# Antibody substitutions at a tryptophan site on an SH3 domain-containing protein

A tryptophan on a β-strand marked the binding site of the target, an SH3 domain-containing protein. It formed a hydrophobic patch with two phenylalanines and a methionine, bordered by acidic residues. All structures and outcomes described here were computed predictions, and none was measured.

Target sequence: MVQGGRSEDVSNTNDTVSLQDIPEGSKVRLRSGAIAEVTANPRDGGWLFIRFLEHPDDPSKVGEDDMAFCTDVLAIV

Starting antibody Fv: VH: QVQLVQSGAEVKKPGASVKVSCKAFGYTFTDYVLHWVRQAPGQGLEWVGWIFPGNGLTKYAQKFQGRVTMTRDTSISTAYMELSRLRSDDTAVYYCARLKYYKGSRMLDVWGQGTMVTVSS VL: DIQMTQSPSSVSASVGDRVTIACRASQDIEDWLNWYQQRPGKAPQLLIYAASKLQSGVPSRFSGSGSGTDFTLTINSLQPEDFATYYCQQSFSSPVTFGGGTKLEIK

Residues were numbered sequentially along each chain. Each trial modified the current lead, initially the starting design, and was compared with it. Substitutions were carried forward only where stated.

## 1. Heavy K103→D and light D31→K

Heavy K103 grazed target G5 and R6, while light D31 formed a salt bridge with R6. Bearing both charge reversals, the binder was predicted to bind less strongly. No reliable pose emerged, but a lysine facing target R6 plausibly turned attraction into repulsion.

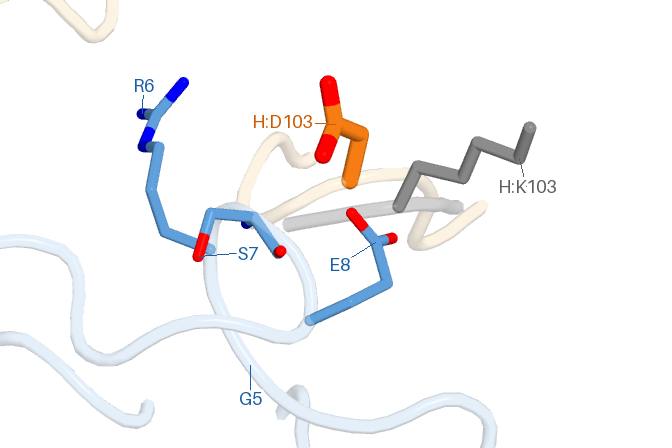
Heavy K103→D, laid onto the earlier pose near target G5, R6, S7 and E8, with the old side chain gray, the new one orange and target residues blue. In every panel, a dashed line is a polar contact in that particular model; some don't hold up in repeat predictions, and the text doesn't count them.

## 2. Heavy F52→Y, heavy K103→G and light D31→K

Heavy F52 rested against target F49, heavy K103 brushed target G5 and R6, and light D31 paired with R6. As a result of these substitutions, predicted affinity was lost. The binder could not be placed confidently. Light D31→K, shared with trial 1, was again a suspect.

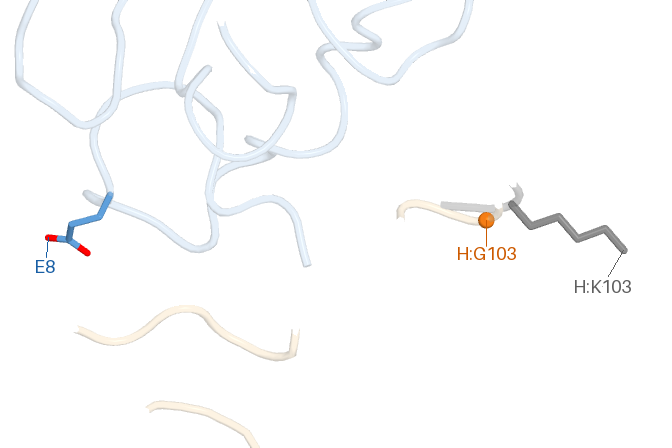
Heavy K103→G, shown with target E8.

## 3. Heavy W50→M, heavy R106→W and light D31→R

Heavy W50 covered target F49, D66 and M67. Heavy R106 lay against target W47 and F69 and hydrogen-bonded to T71 and the G46 backbone, while light D31 bridged to target R6. The substitutions seemed to diminish modelled affinity greatly. Without a dependable pose, lost aromatic surface, crowding and charge repulsion all remained possible causes.

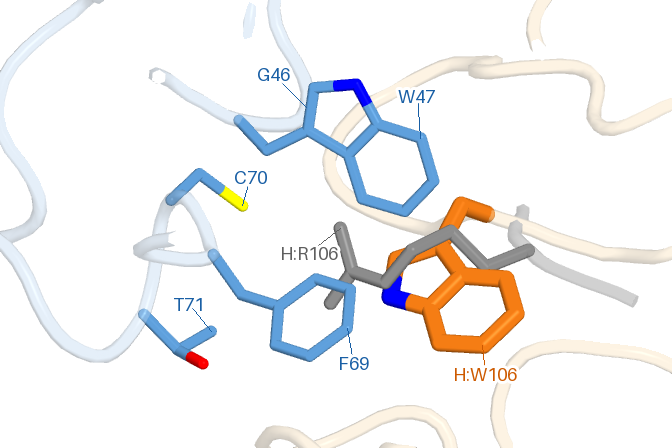
Heavy R106→W among target G46, W47, F69 and T71.

## 4. Heavy F52→T and G104→Y

Heavy F52 contacted target F49, and the backbone of heavy G104 hydrogen-bonded to target R6. Bearing this pair, the binder was expected to bind far less strongly. Its placement was uncertain. Threonine removed an aromatic partner for target F49, and tyrosine may have restricted a CDR-H3 conformation that glycine allowed.

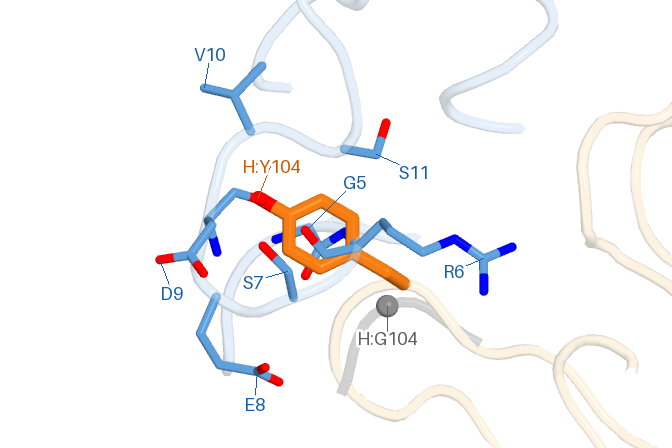
Heavy G104→Y, laid onto the earlier pose beside target G5 through S11.

## 5. Heavy F52→W and light D31→R

Heavy F52 met target F49, and light D31 offset the charge of target R6. With these substitutions, computed affinity fell, and no trustworthy pose resulted. Tryptophan preserved aromatic character, so the charge reversal was a plausible cause, although the larger ring might also have fitted poorly.

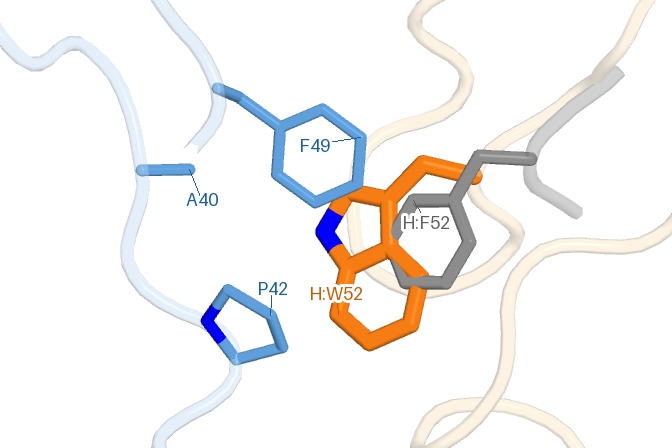
Heavy F52→W near target A40, P42 and F49.

## 6. Heavy K59→Y, heavy R106→W and light S94→R

Heavy K59 formed a salt bridge with target D66, near the like-charged target K61. Heavy R106 touched target G46, W47, F69 and T71. Light S94 sat against target F69 and made a backbone hydrogen bond to D72. The combination appeared to diminish predicted affinity sharply. New contacts could not be assigned, but it removed a salt bridge and may have crowded target F69.

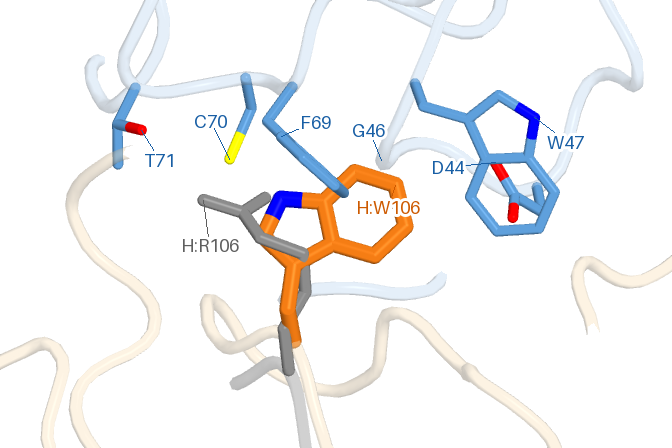
Heavy R106→W with target D44, W47, F69 and T71.

## 7. Heavy L99→F and Y101→N

In CDR-H3, heavy L99 touched target W47 and F69, and heavy Y101 lay along target G45, G46 and W47. Bearing both substitutions, the binder was predicted to bind with roughly unchanged strength, and the current lead stood. Heavy F99 retained only target F69, and heavy N101 only target W47. The narrower contacts did not explain the neutral result.

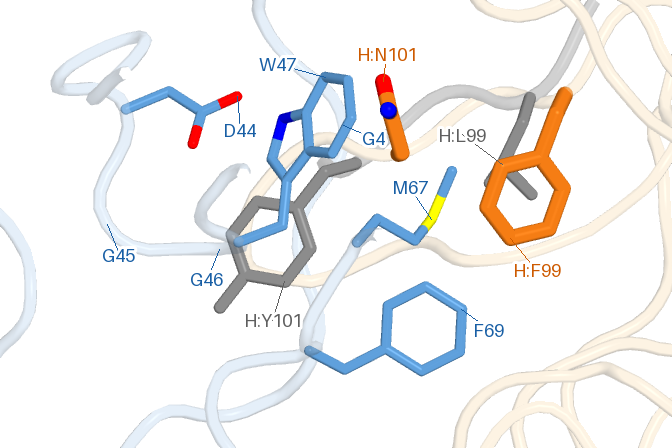
Heavy Y101→N and L99→F near target G45, G46, W47, M67 and F69.

## 8. Heavy K103→Q, light S91→I and light S94→M

Heavy K103 skimmed target G5 and R6. In CDR-L3, light S91 lightly touched target F69, while light S94 engaged both F69 and D72. As a result of the substitutions, modelled affinity was lost. The pose was unresolved, but the space around target F69 may have suited small serines better than bulkier hydrophobic residues.

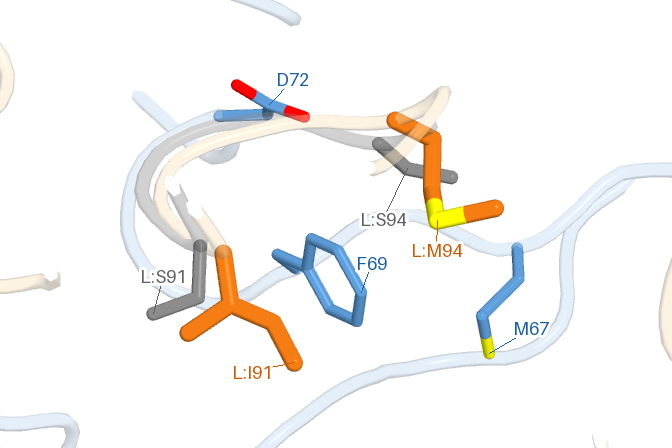
Light S94→M and S91→I beside target M67, F69 and D72.

## 9. Heavy W50→D, heavy Y101→N and light D31→Q

Heavy W50 spanned target F49, D66 and M67, heavy Y101 covered target G45 through W47, and light D31 paired with target R6. These substitutions seemed to diminish computed affinity severely, leaving no credible pose. Heavy Y101→N had been tolerated in trial 7, which pointed toward the other two. Aspartate would replace a broad ring with negative charge near target D66, and glutamine could not keep the salt bridge.

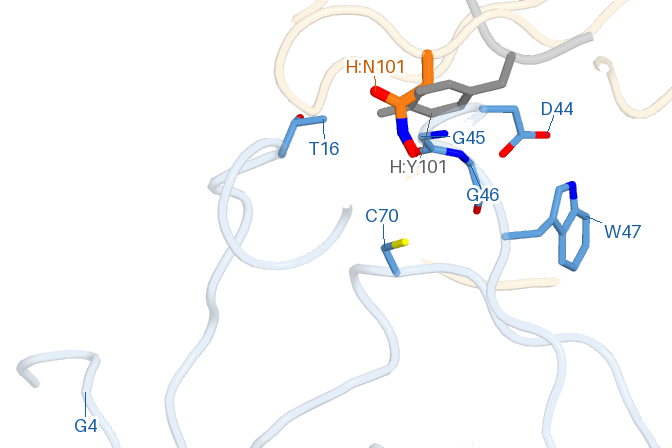
Heavy Y101→N with target D44, G45, G46 and W47.

## 10. Heavy Y101→T and light F92→N

Heavy Y101 lined target G45 through W47. Light F92 leaned on target R31 and T71, its backbone hydrogen-bonding to T71. Bearing the two smaller residues, the binder was expected to bind less strongly. No firm placement was obtained, but removing two aromatic rings probably reduced the buried surface.

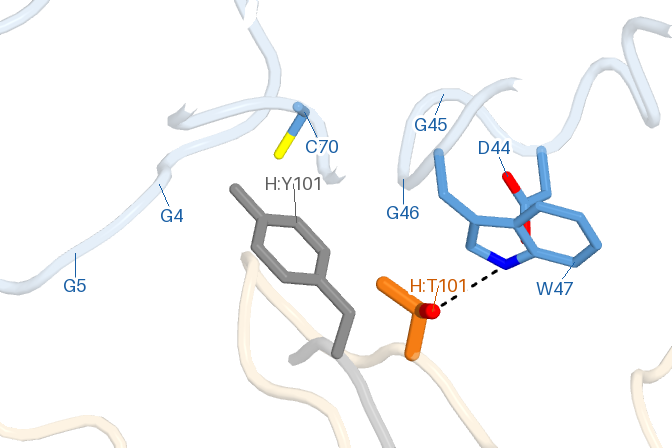
Heavy Y101→T near target D44 through W47.

## 11. Heavy N55→D and Y101→G

Heavy N55 made marginal contact with target A40 and F49, and heavy Y101 rested on target G45 through W47. As a result of this pair, much predicted affinity was lost. The new contacts were indeterminate. Glycine may have loosened CDR-H3 and uncovered target W47, while aspartate would bring charge to a nonpolar edge.

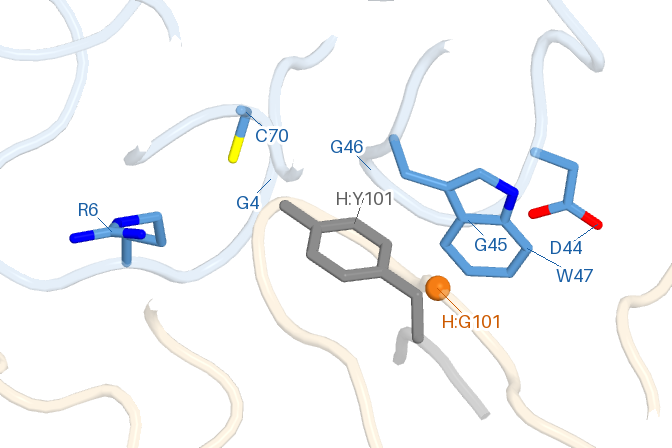
Heavy Y101→G with target R6 and D44 through W47.

## 12. Heavy D31→E, K103→D and R106→I

Heavy D31, in CDR-H1, grazed target W47, and heavy K103 brushed target G5 and R6. Heavy R106 lay on target W47 and F69, hydrogen-bonding to G46 and T71. The substitutions seemed to enhance predicted affinity greatly, and all three entered the current lead.

Heavy E31 and D103 made no persistent target contact. Heavy I106 gave up the hydrogen bonds but stayed against target W47 and F69. Heavy V33 additionally reached target F49, and heavy L99 reached target M67. A compact, uncharged isoleucine may have let the hydrophobic faces close more snugly than arginine or bulky tryptophan would, although no variant isolated its contribution.

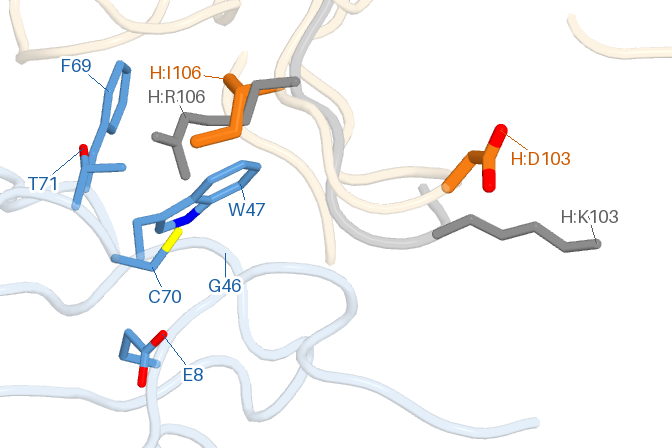
Heavy R106→I and K103→D with target E8, G46, W47, F69 and T71.

## 13. Light E30→D and A50→S

Light E30 had no stable target contact, and light A50 only just reached target R6. Bearing these substitutions, the binder was modelled to bind about as strongly as before, and neither was kept. Light D30 remained unengaged, while light S50 hydrogen-bonded to target R6. Such a peripheral bond may merely have replaced one with water.

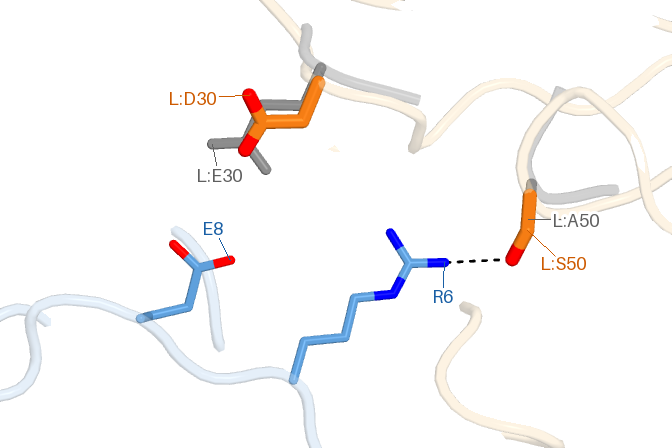
Light E30→D and A50→S near target R6 and E8.

## 14. Heavy G104→R and light K53→T

The backbone of heavy G104 hydrogen-bonded to target R6, whereas light K53, in CDR-L2, had no lasting target contact. As a result of the substitutions, predicted affinity was gained, and both joined the current lead. Neither new residue engaged the target consistently, but heavy Y101 recovered the contact with target W47 seen in the starting design. A shift in CDR-H3 was possible, though direct contacts did not explain the gain.

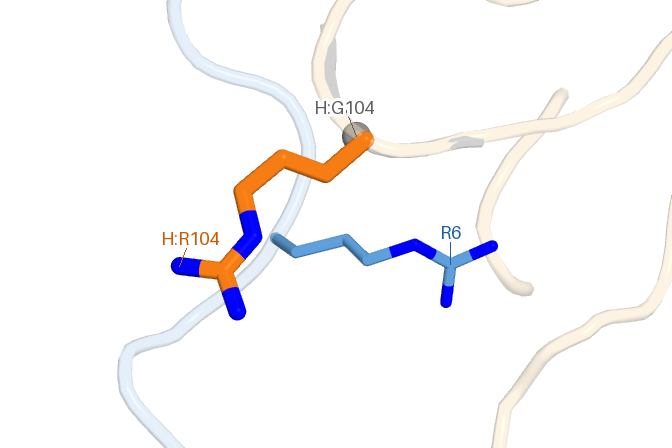
Heavy G104→R near target R6, with the old binder laid onto the new pose.

## 15. Heavy K100→P, heavy Y101→D and light V96→I

Heavy K100 skimmed target W47, heavy Y101 covered target D44 through W47, and light V96 touched target F69. The substitutions appeared to diminish computed affinity greatly and were dropped. No convincing pose remained. Proline may have distorted CDR-H3, aspartate may have repelled target D44, and isoleucine may have crowded target F69.

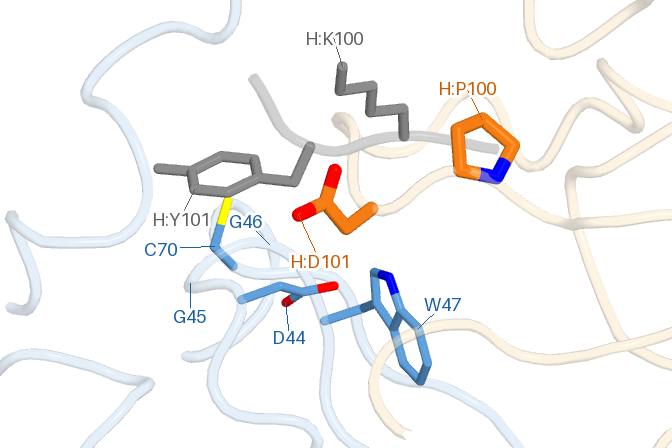
Heavy Y101→D and K100→P beside target D44 through W47.

## The resulting design and the target's preferences

The best design carried heavy D31→E, K103→D, G104→R and R106→I, with light K53→T. It was predicted to bind far more strongly than the start, and its interface was modelled with moderate confidence.

Final sequence: VH: QVQLVQSGAEVKKPGASVKVSCKAFGYTFTEYVLHWVRQAPGQGLEWVGWIFPGNGLTKYAQKFQGRVTMTRDTSISTAYMELSRLRSDDTAVYYCARLKYYDRSIMLDVWGQGTMVTVSS VL: DIQMTQSPSSVSASVGDRVTIACRASQDIEDWLNWYQQRPGKAPQLLIYAASTLQSGVPSRFSGSGSGTDFTLTINSLQPEDFATYYCQQSFSSPVTFGGGTKLEIK

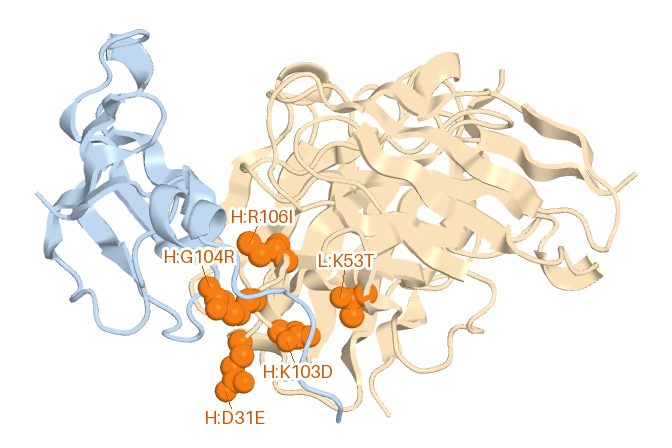
The whole final complex, with the target pale blue, the binder pale orange and side chains differing from the start as orange spheres.

Because substitutions were always combined, preferences at single positions remained inferences. The predictions favored hydrophobic cover over target W47, F49, M67 and F69. This came from aliphatic heavy V33, L57, L99 and I106 and light V96, together with aromatic heavy W50 and F52. Further rings flanked this core: heavy Y101 along target D44 through W47, and light W32 and F92 around target T71. At the acidic rim, basic heavy K59 paired with target E64 and D66, while the small light S93 and S94 hydrogen-bonded to target D72.

The predictions disfavored combinations that removed the rings at heavy 50, heavy 52 or light 92, placed tryptophan at heavy 106, put glycine or aspartate at heavy 101, or enlarged light 91 and 94. They also favored keeping aspartate at light 31, although its salt bridge was absent from the final interface. Overall, they favored compact nonpolar side chains against target W47 and F69, with aromatic residues around them and polar partners at the edge.